The target is a barstar (barnase inhibitor) domain-containing protein from the Terrabacteria group, and the binder is a minibinder of 91 residues.

Target sequence: MTIENDDQAGPQAGGPVGPGIVLLDPASASDPSEVVRVWRNAGWRIFHMAGGADLDAVLTGFGNTLSFPSWYGHNLDALRDCLADVEGDTAVLWTGWQPFQRGNPQDWGRLVDVIGQRLDEDDLDGFAFLLG

Starting binder, which serves as the first baseline: MSEFEKILKKLRKLMWEIVYKGEFDLEEKREVVEELKELLEEVKEEEDEEERRALAARFRSVARGFLYYYARDDPEIREELEELLREVARQ

Co-folded model of the target and the binder:
Amino acid sequence: MTIENDDQAGPQAGGPVGPGIVLLDPASASDPSEVVRVWRNAGWRIFHMAGGADLDAVLTGFGNTLSFPSWYGHNLDALRDCLADVEGDTAVLWTGWQPFQRGNPQDWGRLVDVIGQRLDEDDLDGFAFLLG
Amino acid sequence: MSEFEKILKKLRKLMWEIVYKGEFDLEEKREVVEELKELLEEVKEEEDEEERRALAARFRSVARGFLYYYARDDPEIREELEELLREVARQ
Repeated sequence: MTIENDDQAGPQAGGPVGPGIVLLDPASASDPSEVVRVWRNAGWRIFHMAGGADLDAVLTGFGNTLSFPSWYGHNLDALRDCLADVEGDTAVLWTGWQPFQRGNPQDWGRLVDVIGQRLDEDDLDGFAFLLG
Repeated sequence: MSEFEKILKKLRKLMWEIVYKGEFDLEEKREVVEELKELLEEVKEEEDEEERRALAARFRSVARGFLYYYARDDPEIREELEELLREVARQ
């Protein structure tokens, strides 16, 4: 409903793109609550993850944000396994991703591979990764 | 899967490769623009107004993201994307 706000909802208002990766423009990224609201109204389980200066912080953030089980080790193999078990139309809004990418280029590549494997599933559900 | 969704899936794969590599040349940027043009045609062909507005919103999200992150420093690509955004606003 509110995606169709009749008046001046903001010139930058966008709609849910769907499964895969979404690069948020700065106006959308500056209002994470609105992004979350819009995606939830479209039926997504959407969660906001902020920050992460190194790989361990990011892996911790994924575990907390998606409520991974207590045996989740903070490593990429564990992330891969836990992401594979995420059900249905689920989105993670990651604000603050560019500082991680800039400071950790090798780890960025490895993380992106793991996320990419989840995004490459040929079923049409249901994981979206919003970079803001 | 609709033609809109097929094109969008291609766009997301292209964007993912660009995010992964961190760089791309003018030909790759033009490939993204051509896919966006096709996506816009699908918006324009949707006869149901409510559905067309929803498709237009999804189009804007993708096009603005690409414009911001990867096209703002290329005047020709920037101008093409801005024209597409103006066109979708008329839908």

All structures and binding outcomes described here are computed by models; none has been measured.

The first variant carries two mutations, Arg12Gln in helix 1 and Glu51Arg in helix 3, and together they are expected to enhance affinity greatly. Arg12 of the binder hydrogen-bonds to the backbone of target Pro19 and packs against Pro19 and Gly20. Gln12 keeps the bond to Pro19, adds one to the backbone of Ile21, and still rests on Gly20. A shorter, neutral polar side chain plausibly suits this stretch of exposed backbone, though the contacts do not account for so large a gain. Residue 51 touches nothing on the target before or after. Both mutations enter the baseline.

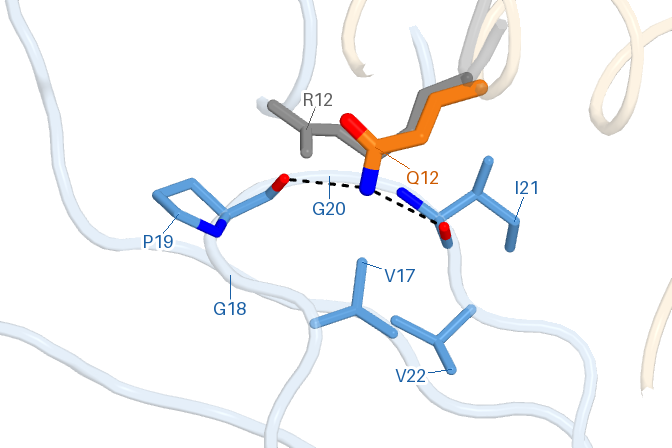
Close-up of Arg12Gln, with the old side chain in gray, the new one in orange and target residues, including Pro19, Gly20 and Ile21, in blue. In every panel, a dashed line is a polar contact in that particular model; the description keeps to bonds found in a majority of the models.

Ile7Val in helix 1 and Arg58Tyr in helix 3 make up the second variant, which is again expected to help by a large margin. Arg58 packs on target Val17 and hydrogen-bonds to its backbone. Tyr58 keeps the packing and bonds instead to the backbone of Pro19. The probable advantage is that an aromatic ring with a hydroxyl group can serve a nonpolar neighbor and a polar backbone at once. The modelled pose also shifts, with Trp16 gaining a hydrogen bond to the backbone of target Val112, so the benefit may not arise at position 58 alone. Residue 7 makes no steady contact in either form. Both mutations join the baseline.

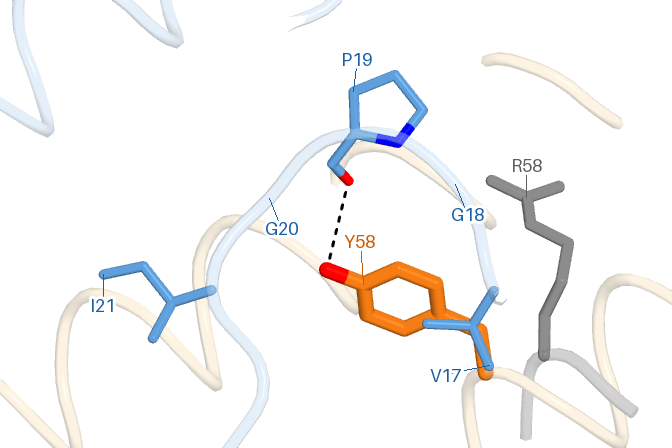
Close-up of Arg58Tyr, with the old binder laid onto the new pose and target residues Val17, Pro19 and Ile21 among those drawn.

The third variant combines Lys9Leu and Tyr20Lys in helix 1 with Ala57Val in helix 3, and it is expected to leave affinity about where it was. Leu9 gives up the salt bridge that Lys9 forms with target Asp122. Lys20, by contrast, retains Tyr20's packing on Gly109 and Val112 and gains a salt bridge with Asp113, while Val57 reaches Pro16. One charge pair is lost and another formed, which may be why the total hardly moves. The baseline is unchanged.

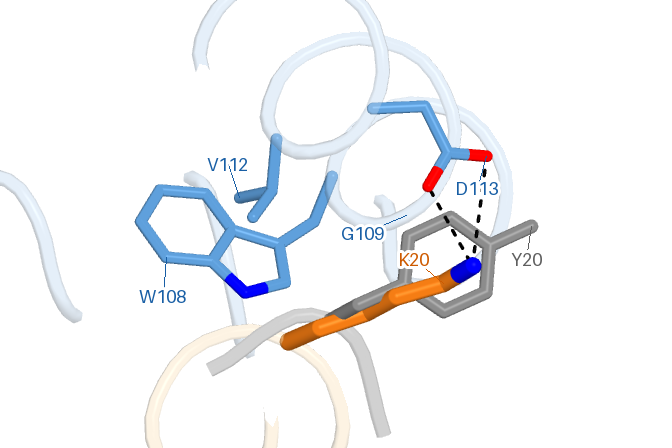
Close-up of Tyr20Lys, with target residues Trp108, Gly109, Val112 and Asp113 drawn.

Trp16Leu in helix 1 is next paired with Leu55Gln in helix 3, and this variant is expected to reduce affinity severely. In the baseline, Trp16 packs on target Ile21, Val112 and Gly116 and hydrogen-bonds to the backbone of Val112. Leu16 holds on to Ile21 and Gly116 only. The smaller side chain covers less nonpolar surface and cannot hydrogen-bond, a likely part of the loss. Still, the binder settles into a different pose, and Leu55Gln, which makes no steady contact, may contribute from within the fold. Neither mutation is kept.

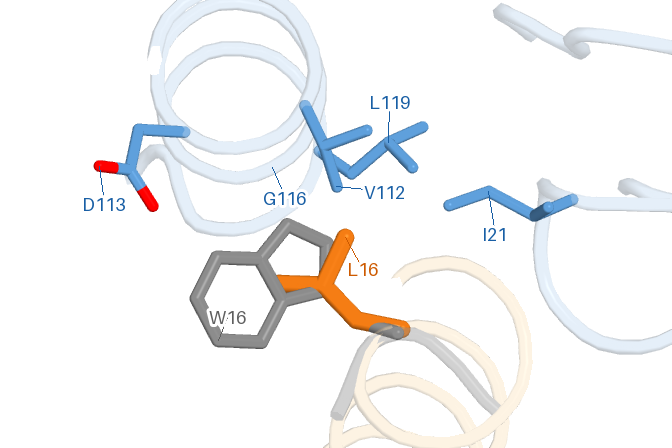
Close-up of Trp16Leu, with target residues including Ile21, Val112 and Gly116 drawn.

Trp16Leu then returns with a different partner, Tyr20Arg, also in helix 1; affinity is expected to stay roughly level with the baseline. Here Leu16 packs on all three of Trp16's target neighbors, though the hydrogen bond to Val112 is still missing. Arg20 keeps Tyr20's packing on Gly109 and Val112 and adds a salt bridge with Asp113. That new charge pair may offset what the smaller residue 16 gives up, but the two effects are not separated. The baseline retains Trp16 and Tyr20.

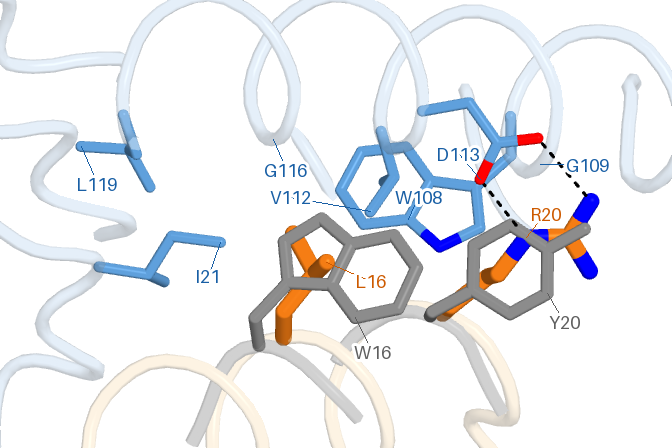
Close-up of Trp16Leu and Tyr20Arg, with target residues including Ile21, Gly109, Val112 and Asp113 drawn.

Met15Ile in helix 1, Ser61Glu and Phe66Leu, both in helix 3, form the next variant, which is expected to hurt badly. Met15 packs on target Ile21 and Leu23, whereas Ile15 only grazes Ile21. Ser61 sits against Val17; Glu61 loses that contact and comes only loosely near Val22 and Leu23. A charged carboxylate is poorly matched to such nonpolar surroundings, which may explain some of the penalty. Elsewhere, Lys9 loses its salt bridge and Gln12 and Trp16 their hydrogen bonds. With three mutations made together, the blame cannot be assigned, and the baseline stands.

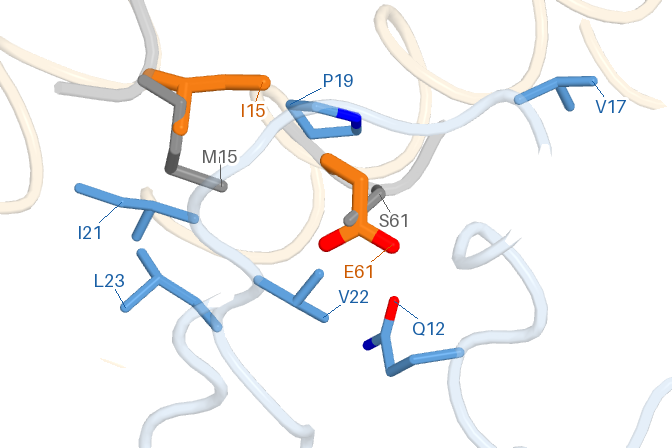
Close-up of Ser61Glu and Met15Ile, with target residues including Val17, Ile21, Val22 and Leu23 drawn.

The following variant brings together Glu5Gln and Tyr20Arg in helix 1 and Ile77Val in helix 4, and it is expected to enhance affinity, by a clear but not dramatic step. Arg20 keeps the packing of Tyr20 on target Gly109 and Val112, forms a salt bridge with Asp113 and hydrogen-bonds to the backbone of Gly109. A positive charge beside an aspartate is a natural fit, and the arginine is the only one of the three mutations with a target contact. Even so, Glu5Gln and Ile77Val have not been tested apart from it. All three are carried into the baseline.

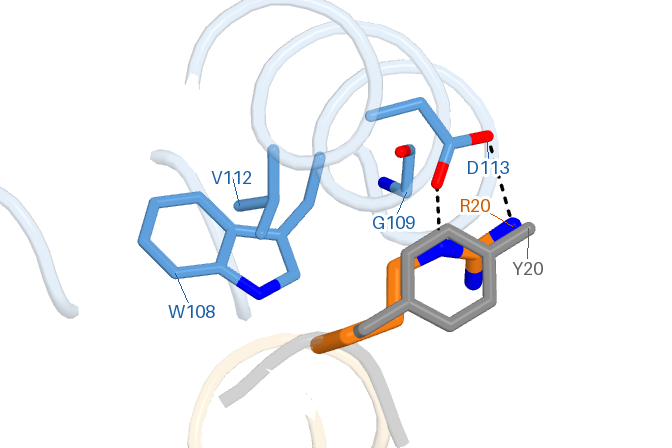
Close-up of Tyr20Arg, with target residues Trp108, Gly109, Val112 and Asp113 drawn.

Met15Ile is tried again, now with Ala57Thr in helix 3, and the pair is expected to make little difference. This time Ile15 keeps both of Met15's contacts, target Ile21 and Leu23, and Thr57 finds packing against Pro11. Exchanging one nonpolar side chain for another of similar size plausibly preserves the fit. Neither mutation is adopted.

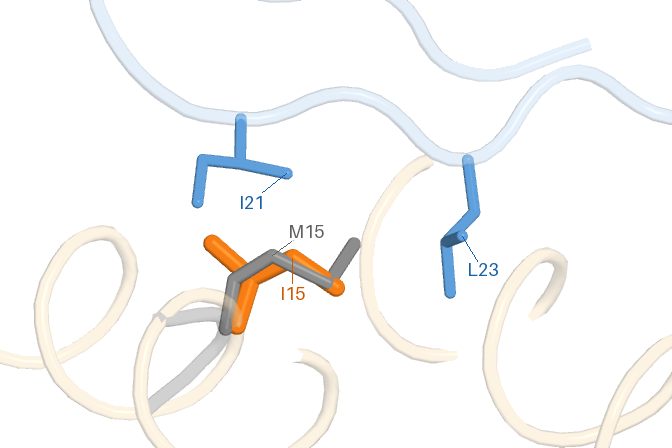
Close-up of Met15Ile, with target residues Ile21 and Leu23 drawn.

Three neighboring parts of helix 3 change next, through Tyr58Glu, Tyr68Phe and Tyr69Ala, and the variant is expected to reduce affinity by a large amount. Glu58 loses the hydrogen bond to Pro19 and keeps only faint contact with target Pro16 and Val17. Ala69 still touches Leu23 and Trp97 but gives up Gln98 and the hydrogen bond to the backbone of Leu24. Phe68 packs on Pro26 just as Tyr68 does. The likeliest harm is the loss of two aromatic, hydrogen-bonding side chains, although the pose also shifts and the shares are unknown. The baseline keeps all three tyrosines.

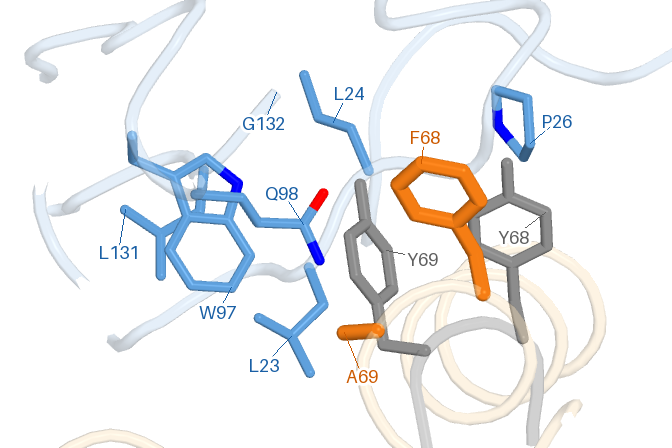
Close-up of Tyr69Ala and Tyr68Phe, with target residues including Leu23, Leu24, Pro26, Trp97 and Gln98 drawn.

Lys9Glu in helix 1 is combined with Ala54Asp in helix 3 and Leu85Met in helix 4, and the result is expected to hurt severely. Lys9 forms a salt bridge with target Asp122; Glu9 makes no steady contact. Placing a negative charge near an aspartate invites repulsion, a reasonable explanation for part of the drop. The pose moves as well, and Gln12, Trp16 and Arg20 all lose hydrogen bonds. Residues 54 and 85 have no steady target contact in either form, but an effect on the fold cannot be excluded. The baseline is retained.

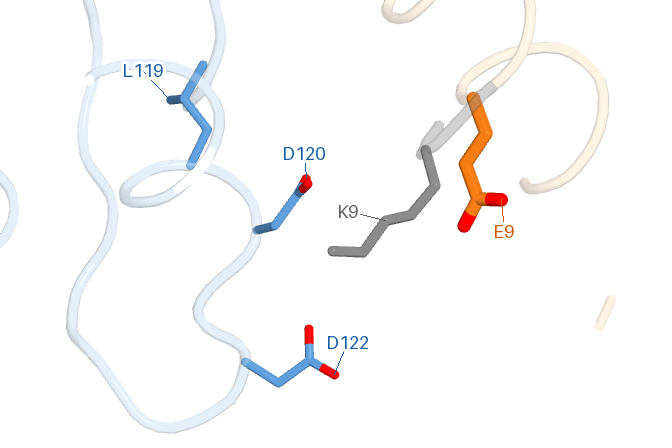
Close-up of Lys9Glu, with target residues Leu119, Asp120 and Asp122 drawn.

Trp16Pro in helix 1, Arg53Trp in helix 3 and Leu85Lys in helix 4 are introduced together, and affinity is expected to fall, plainly though less steeply than in the worst cases so far. Pro16 keeps only the packing on target Ile21, losing Val112, Gly116 and the hydrogen bond. Proline is also a poor helix former, which may disturb helix 1. Trp53 finds no contact, and Lys85 comes only loosely near Asp7. None of these mutations is kept.

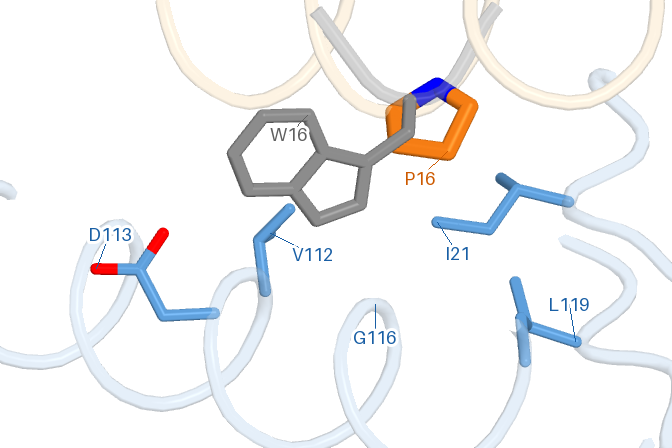
Close-up of Trp16Pro, with target residues including Ile21, Val112 and Gly116 drawn.

The next variant holds two helix 3 mutations, Tyr58Asn and Arg60Ser, and is expected to reduce affinity greatly. Asn58 still packs on target Val17 and hydrogen-bonds to the backbone of Pro16 instead of Pro19. Ser60 loses the packing of Arg60 on Asp6. Asparagine can hydrogen-bond but lacks the nonpolar bulk of a tyrosine ring, which may matter here. The pose shifts too, and Met15 and Arg20 each lose a contact, so the two mutations cannot be ranked. The baseline remains.

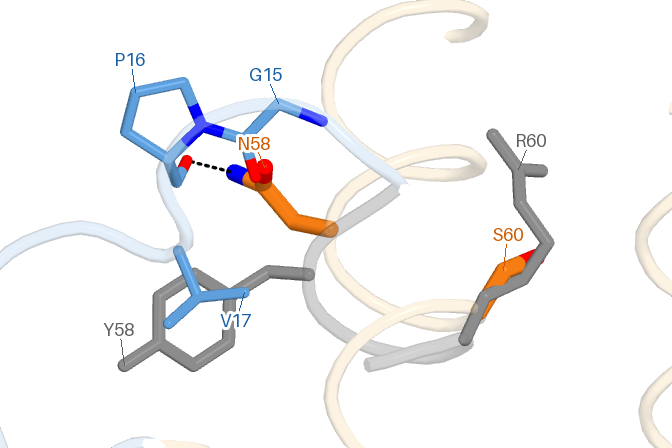
Close-up of Tyr58Asn and Arg60Ser, with the old binder laid onto the new pose and target residues Gly15, Pro16 and Val17 drawn.

Lys9Tyr in helix 1, Tyr69Thr in helix 3 and Ala89Tyr in helix 4 come next, and they are expected to leave affinity essentially unchanged. Tyr9 loses the salt bridge with target Asp122. Thr69 keeps only Trp97, giving up Leu23, Gln98 and the hydrogen bond to Leu24. Tyr89 gains packing on Ala9, which might compensate in part; beyond that, the contacts do not explain why such losses cost so little. No mutation is carried forward.

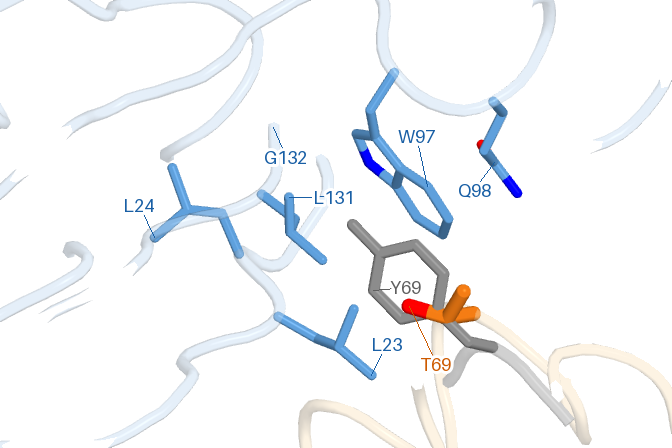
Close-up of Tyr69Thr, with target residues including Leu23, Leu24, Trp97 and Gln98 drawn.

Phe66Leu and Tyr68Trp in helix 3 are joined by Leu85Thr in helix 4, a variant expected to perform about as well as the baseline. Trp68 packs on target Pro26 as Tyr68 does, consistent with a site that accepts any flat aromatic ring. Leu66 drops a marginal contact with Leu23. Trp16 loses its contacts with Ile21 and Val112 but hydrogen-bonds to Asp113, and Lys13 gains a salt bridge with Asp120. The baseline is not replaced.

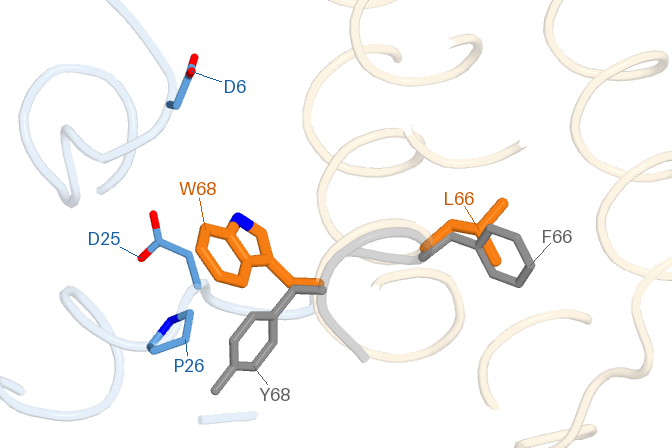
Close-up of Tyr68Trp and Phe66Leu, with target residues Asp6, Asp25 and Pro26 drawn.

Ala57Glu and Tyr58Arg, adjacent in helix 3, are expected to hurt badly as a pair. Both new side chains pack on target Pro16, and Arg58 even keeps the hydrogen bond to the backbone of Pro19, but the packing on Val17 is gone. The hydrogen bond alone therefore seems insufficient without the aromatic ring. The pose shifts, and Arg20 loses its packing on Gly109 and Asp113. Because Glu57 arrives at the same time, its share is unknown, and the baseline keeps Ala57 and Tyr58.

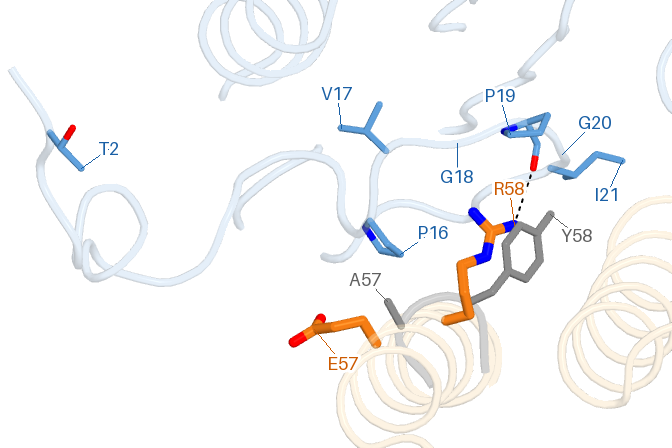
Close-up of Tyr58Arg and Ala57Glu, with target residues including Pro16, Val17, Pro19 and Ile21 drawn.

Gln12Val in helix 1 and Gly65Phe in helix 3 are made together, and the variant is expected to reduce affinity drastically. Gln12 hydrogen-bonds to the backbone of target Pro19, which valine's side chain cannot do. Phe65 replaces a residue with no side chain, so added bulk may also be a problem. The modelled placement is too uncertain to read contacts from, and neither mutation can be singled out. The baseline stands.

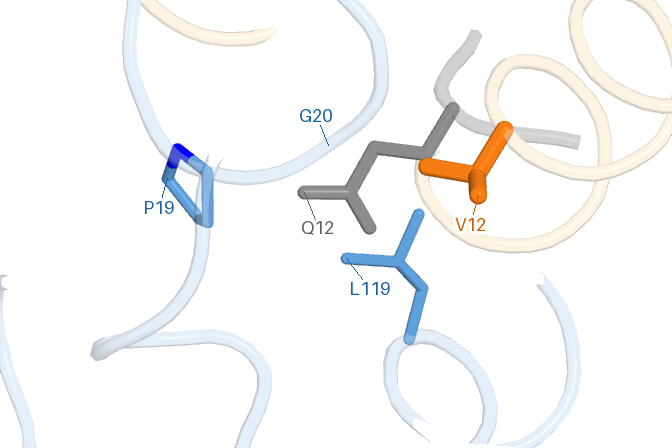
Close-up of Gln12Val, with target residues Pro19, Gly20 and Leu119 drawn.

The best design overall is thus the starting binder with Glu5Gln, Ile7Val, Arg12Gln, Tyr20Arg, Glu51Arg, Arg58Tyr and Ile77Val, and its predicted affinity is far better than that of the start.

Final binder: MSEFQKVLKKLQKLMWEIVRKGEFDLEEKREVVEELKELLEEVKEEEDEERRRALAAYFRSVARGFLYYYARDDPEVREELEELLREVARQ

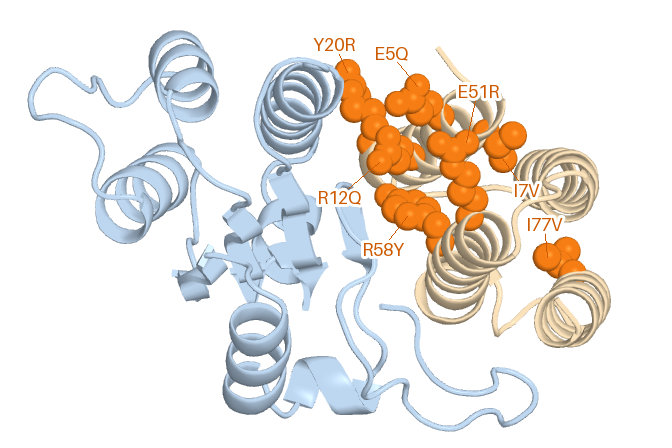
The whole final complex, with the target in pale blue, the binder in pale orange and the side chains that differ from the start as orange spheres.

Taken together, the predictions favor a binder that presents helices 1 and 3 to this target. Position 58 asks for tyrosine, which packs on target Val17 and hydrogen-bonds to the backbone of Pro19; arginine, glutamate and asparagine all appear in weaker variants, though always with other mutations. Position 12 favors glutamine, a neutral side chain able to hydrogen-bond to the same backbone. Position 20 favors a positive charge facing Asp113, with arginine in the best design and lysine at least tolerated. Position 16 favors tryptophan against Ile21, Val112 and Gly116; leucine is tolerated only alongside Arg20, and proline is best avoided.

Other positions are more forgiving. Position 15 needs a nonpolar side chain, and isoleucine can stand in for methionine. Position 68 accepts tyrosine or tryptophan against Pro26. Position 69 makes good contacts as tyrosine, yet threonine is tolerated in one combination. At position 9, the lysine salt bridge with Asp122 appears dispensable, since leucine and tyrosine occur in variants that hold level, but glutamate is a poor prospect beside the target's aspartates. Negative charge at positions 57, 58 and 61, close to Pro16 and Val17, also accompanies large predicted losses and is best avoided, even though no variant tests it alone.